# Editing a minibinder against a Microcystis HEAT repeat domain-containing protein

The target was a HEAT repeat domain-containing protein from Microcystis.

Target sequence: MPYLASCLSDTNPDIRIITAESIGKIGSEKAISYLIQSLQDTEVKVRVTATIALGEIGLEDVIPYLVNVCSDEDDSVRFSAVDALGKIGSRYAVN

Starting binder sequence: MISKEARKAAVKKIIKMDEKEVEKYVDEVMEKAENQPYSEFIIIIGDLQLIVASAKKKNPEKADLYKRNQKRIQKWFIKVYEKRKKQ

The predicted pose of the binder on its target:
Amino acid sequence: MPYLASCLSDTNPDIRIITAESIGKIGSEKAISYLIQSLQDTEVKVRVTATIALGEIGLEDVIPYLVNVCSDEDDSVRFSAVDALGKIGSRYAVN
Amino acid sequence: MISKEARKAAVKKIIKMDEKEVEKYVDEVMEKAENQPYSEFIIIIGDLQLIVASAKKKNPEKADLYKRNQKRIQKWFIKVYEKRKKQ
């Protein structure tokens, strides 16, 4: 995990994107803190990827961060955050 | 999640509001959301943040007003969210 997480700081945004995807695929709770850092990335696609990944992990603890992402300056990031919240909310609404 | 049409209408409405009207609108939405089931509570507040952020982008002249309300919403949400988790 630490080696993969260090790639989130790579100067190449394509590397940061695929790293965020890979971390999301692993789905561990440790991945959450790294993906939260990616929510501040200057590159829109990195922020979108991190948002989607957090929604896929689906842990309740990410909800406040995703609510904050709904305030992003970019439309795609904002909509991704609302979609991720909807996915997480559906899991908890079943009961 | 509200429809795209309803969201656009809300943004058009909020950008015409003065400071007190924006704060009242935000307070009313937060109050309604607090009375909803957990999943609806989360979605309503996500939509509210999205609407306020869209208003900030469309009316940057009042950016500070919208920023202040984004912070108010986030602080309030965390407090209520933490309370509901303990239940």

Nothing was measured in the lab, so every structure and every outcome here was a computed prediction.

## The helix 3 face

We began with I42M, which likely disfavored complex formation. In helix 3 of the binder, I42 had rested against target I63 and L85. With methionine, the model could no longer place the binder reliably. Both side chains are hydrophobic, so the spot may have preferred a compact, branched shape to a long, flexible one.

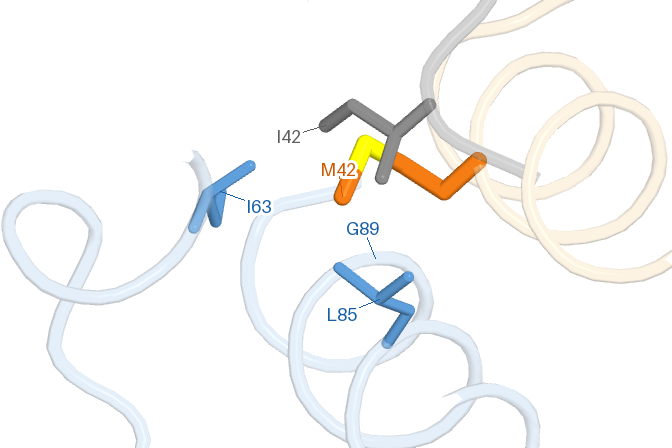
I42M beside target I63, L85 and G89, with the old side chain in gray, the new one in orange and target residues in blue. Here and below, any dashes link polar atoms that lie close in one sampled model; the discussion ignores those that don't recur across predictions.

Variant Q49M behaved in the predictions as a compromised binder. Farther along helix 3, Q49 had touched target C70 and hydrogen-bonded to target S71. Methionine has a similar reach but no amide, and this variant also lacked a dependable pose. The polar tip probably mattered, and we stayed with the starting sequence.

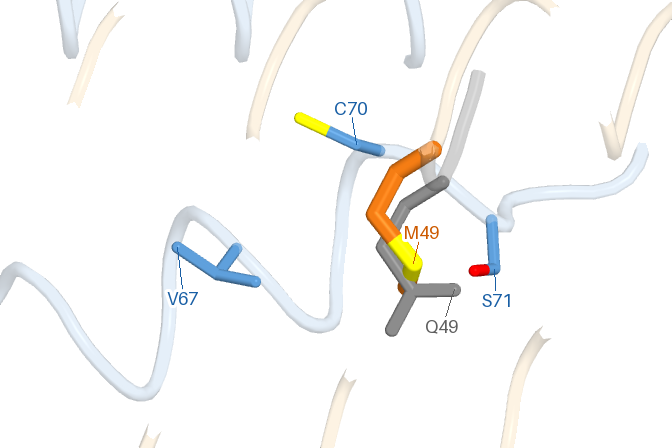
Q49M with target V67, C70 and S71.

## The helix 4 face

For binding to the target, Y81F was predicted to be strongly beneficial. In helix 4, Y81 had lain against target E60, I63 and P64 and hydrogen-bonded to the E60 backbone. Phenylalanine gave up that bond but kept the packing. Perhaps the bond had not repaid the cost of stripping water from the hydroxyl. This design became the parent sequence.

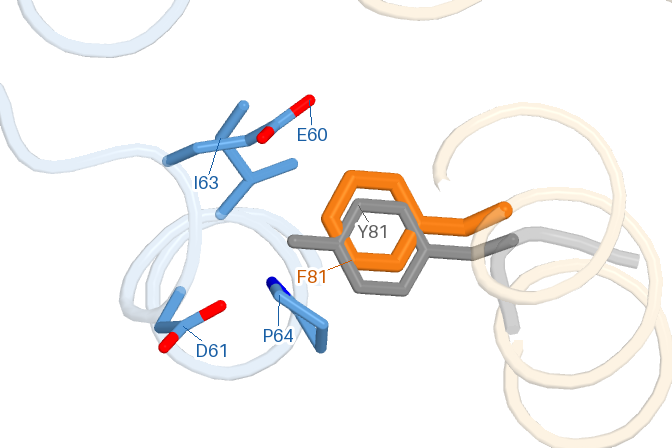
Y81F with target E60, D61, I63 and P64.

The computed outcome of Q70T/Q74V was a large loss in engagement of the target. Both edits fell in helix 4, where binder Q70 had only grazed target S71, while Q74 had hydrogen-bonded to the target's P64 backbone and leaned on its N68. The variant's placement was uncertain. Valine cannot make that side-chain bond, which made Q74V a suspect, but the edits were not separated.

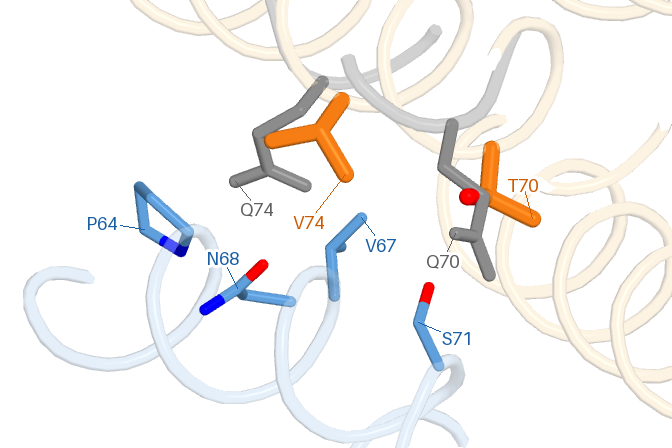
Q70T/Q74V with target P64, V67, N68 and S71.

With Q49H/Q74W on the binder, predicted affinity fell far below that of the parent sequence. Rings replaced the glutamines that had bonded to target S71 and the P64 backbone, and no trustworthy arrangement emerged. The stiffer side chains may have been unable to reproduce those bonds, though neither edit could be singled out.

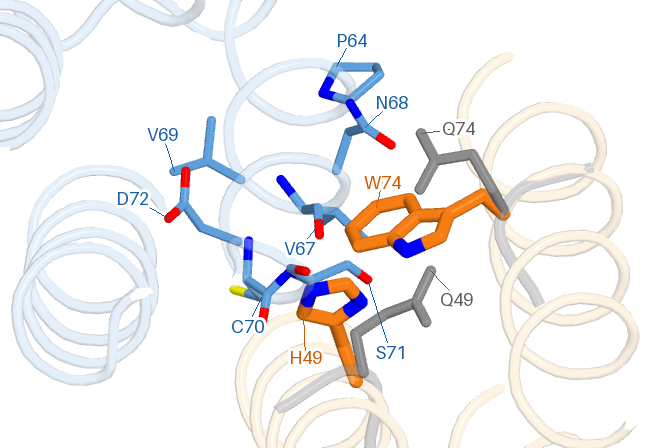
Q49H/Q74W laid onto the earlier design's pose, with target P64 and V67 through D72.

F81W/K85R likely favored complex formation. Tryptophan retained the phenylalanine's contacts with target E60, I63 and P64 and also reached D61. A helical turn away, arginine did what lysine had done, lying against target E60 and forming a salt bridge with D61. Elsewhere, binder I43 lost contact with target L85. The broader ring, the arginine or both could have helped, and the pair entered the parent sequence together.

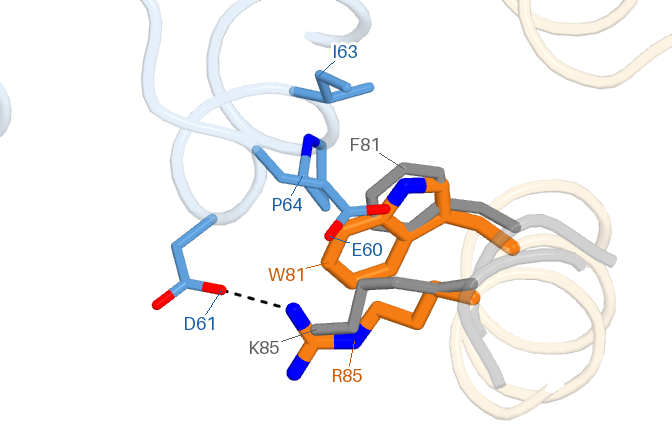
F81W/K85R with target E60, D61, I63 and P64.

## Around target E60

Variant Y38T behaved in the model as a severely compromised binder. From helix 3, Y38 had spanned target E60 and Y92, hydrogen-bonding to the glutamate. Threonine reached only Y92. Binder I42 picked up a contact with Y92 and binder R85 a salt bridge with E60, while W81 lost touch with target D61. The new contacts apparently could not replace a ring that carried its hydroxyl all the way to E60.

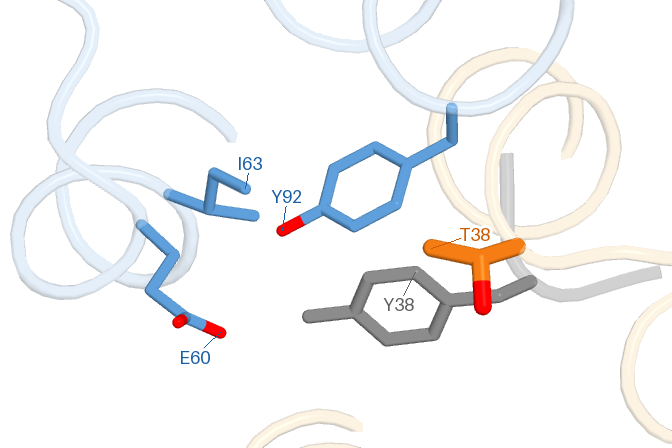
Y38T with target E60, I63 and Y92.

For binding, W81Y was computed to be strongly detrimental. Tyrosine restored the hydrogen bond to the target's E60 backbone and still met E60, I63 and P64, but no longer D61. It had now fared worse than both phenylalanine and tryptophan, which suggested that the hydroxyl was a liability here despite its bond. We kept W81.

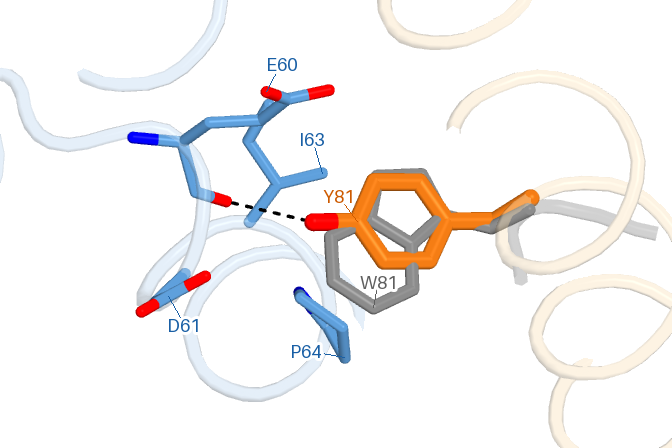
W81Y with target E60, D61, I63 and P64.

## The patch at target R78, F79 and V82

The predicted outcome of L50E for engagement of the target was essentially no change. In helix 3, L50 had nestled against target R78, F79 and V82. Glutamate preserved those contacts and added a salt bridge to R78. That attraction may have been offset by the cost of holding a charge beside hydrophobic residues, and leucine stayed for the next design.

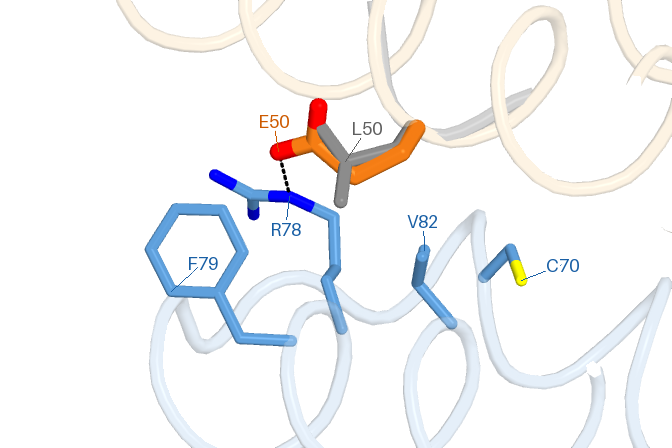
L50E with target C70, R78, F79 and V82.

With L50G, modelled affinity decreased relative to the parent sequence. The leucine's contacts disappeared, leaving a backbone-to-backbone hydrogen bond with target C70. Binder R7 came near the like charge of target R78, and binder S39 lost target A93. Having no side chain probably left a gap, and glycine also tends to loosen a helix.

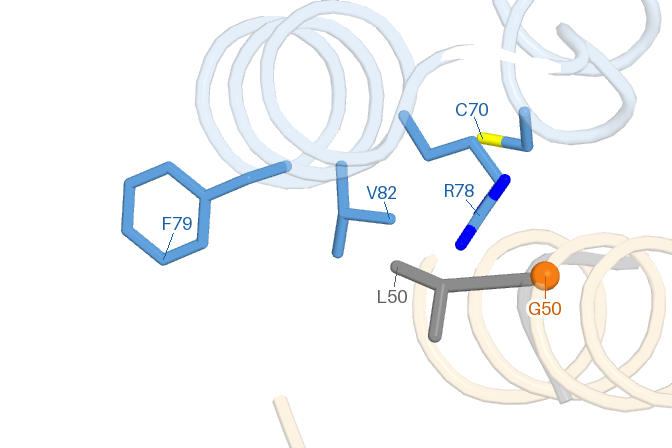
L50G with target C70, R78, F79 and V82.

D47S likely left complex formation about unchanged. This helix 3 position only brushed target V82, whether it held aspartate or serine. Binder S39 again lost target A93, at no evident cost. The acidic group seemed to contribute little, and the edit was not carried forward.

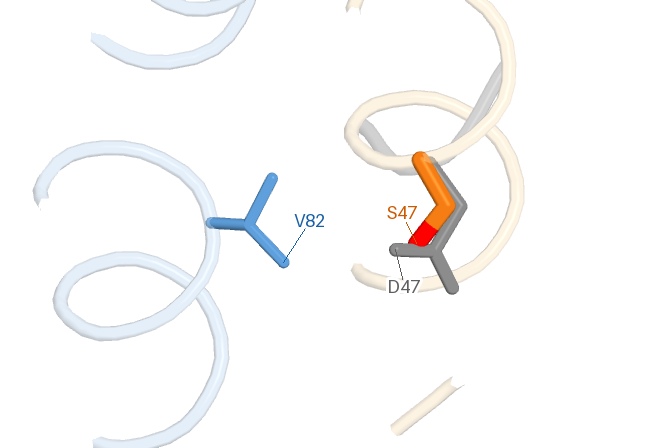
D47S with target V82.

## The patch at target I63, P64 and V67

Variant F77W was predicted to behave as a badly compromised binder. From helix 4, F77 had covered the hydrophobic side chains of target I63, P64 and V67. With tryptophan, the model found no convincing way to seat the binder. The larger ring may simply have been too big for this spot.

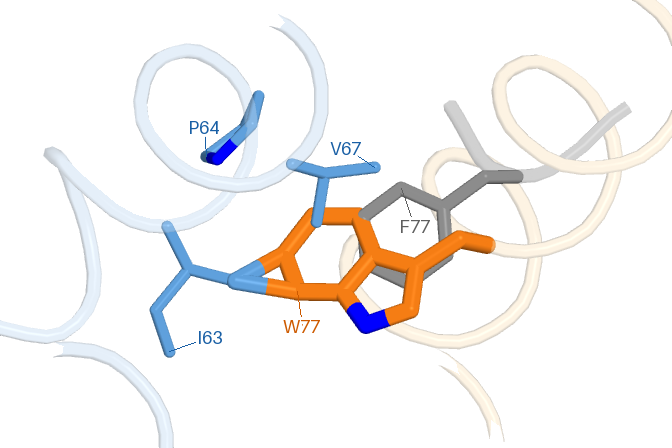
F77W with target I63, P64 and V67.

For binding to the target, F77R was expected to be highly detrimental. It put a positive charge where phenylalanine had met that same nonpolar patch, and again the pose was unreliable. Taken together, the two substitutions suggested that this position needed both hydrophobic character and the right size.

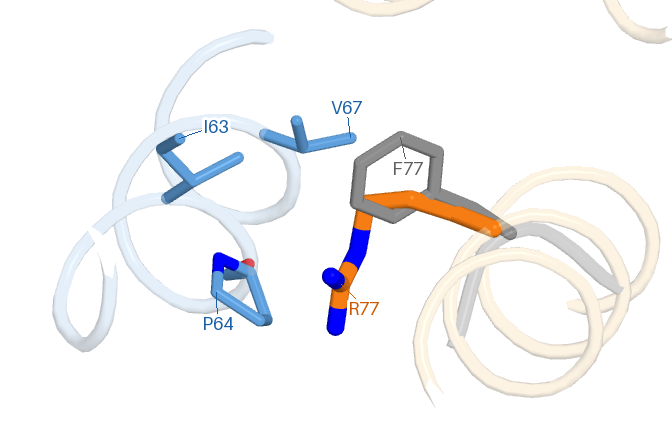
F77R laid onto the earlier design's pose, with target I63, P64 and V67.

## The amino terminus and the helical contacts

The modelled outcome of M1Q/I42Q was a large loss of engagement. In the binder's opening loop, M1 had lain on target V82 and D83, and glutamine kept V82 while hydrogen-bonding to D83. At binder position 42, glutamine still met target I63 and L85 and added a bond to the L85 backbone. Polar amides may have been poor partners for these hydrophobic residues despite the new bonds, but we could not divide the loss between the edits.

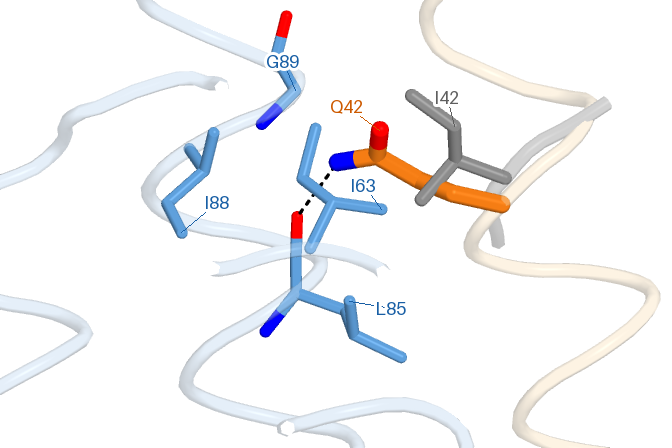
I42Q with target I63, L85, I88 and G89.

With M1K/R85A on the binder, predicted affinity dropped steeply below that of the parent sequence. Unlike the methionine on target V82 and D83, lysine held no lasting contact, even with an acid nearby. Alanine lost the arginine's salt bridge to target D61 and scarcely reached E60. Either change, or both, could have been responsible.

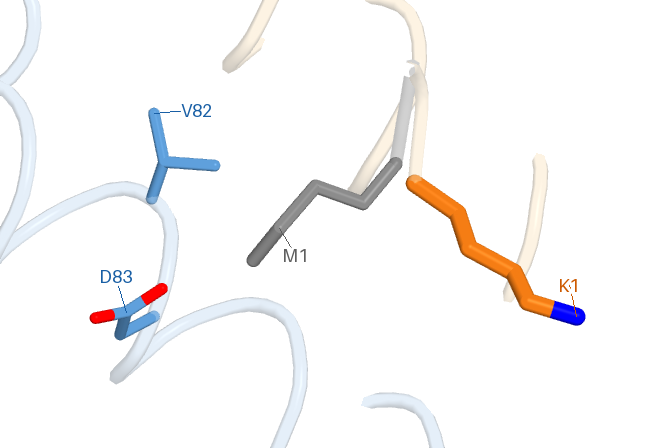
M1K with target V82 and D83.

L50T likely favored complex formation. Threonine kept the leucine's contact with target R78, gave up F79 and V82, and met C70 instead. Binder Q74 gained a hydrogen bond to the target's N68 backbone, while binder S39 lost target A93. A short side chain may have let the helices settle differently while supplying packing that glycine could not. This edit was kept.

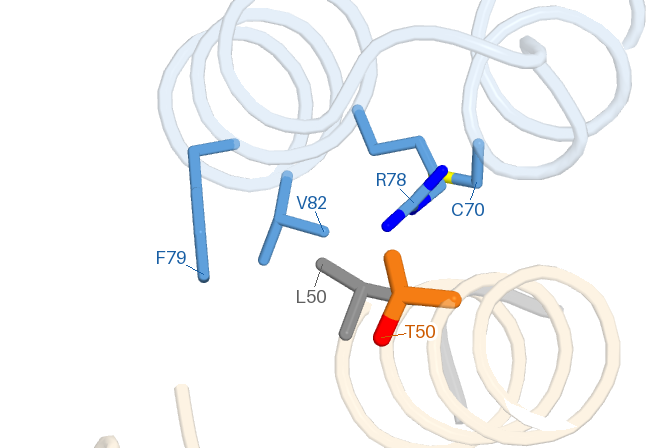
L50T with target C70, R78, F79 and V82.

## What this target wanted from a binder

The best design overall carried L50T/Y81W/K85R relative to the start. It was predicted to bind far better than the starting sequence, with a confidently modelled interface.

Final binder sequence: MISKEARKAAVKKIIKMDEKEVEKYVDEVMEKAENQPYSEFIIIIGDLQTIVASAKKKNPEKADLYKRNQKRIQKWFIKVWEKRRKQ

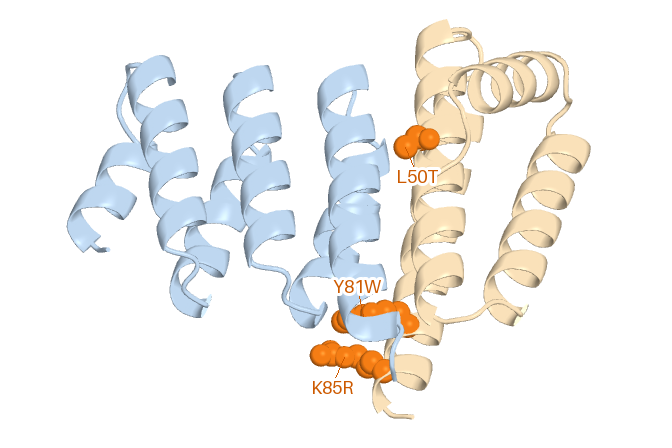
The whole final complex, with the target in pale blue, the binder in pale orange and side chains that differ from the start as orange spheres.

The predictions favored well-fitted hydrophobic side chains around target I63: isoleucine at binder position 42, phenylalanine at 77, and an aromatic ring without a hydroxyl at 81. Beside the target's acidic E60 and D61, they favored tyrosine at binder position 38 and a long, positive side chain at 85. The best combination was W81 with R85, although their individual contributions were never isolated.

Toward target C70, S71 and R78, the predictions favored glutamine at binder position 49 and the small threonine at 50, while position 47 tolerated serine. Binder Q74 and M1 also looked worth keeping, with the caution that they were changed only in paired edits.

The predictions argued against methionine at binder position 42 or 49, extra bulk or charge at 77, shortening Y38, glycine at 50 and tyrosine at 81. Above all, they favored side chains that suited the shape and polarity of the target surface, and an added hydrogen bond or salt bridge was no guarantee of a better design.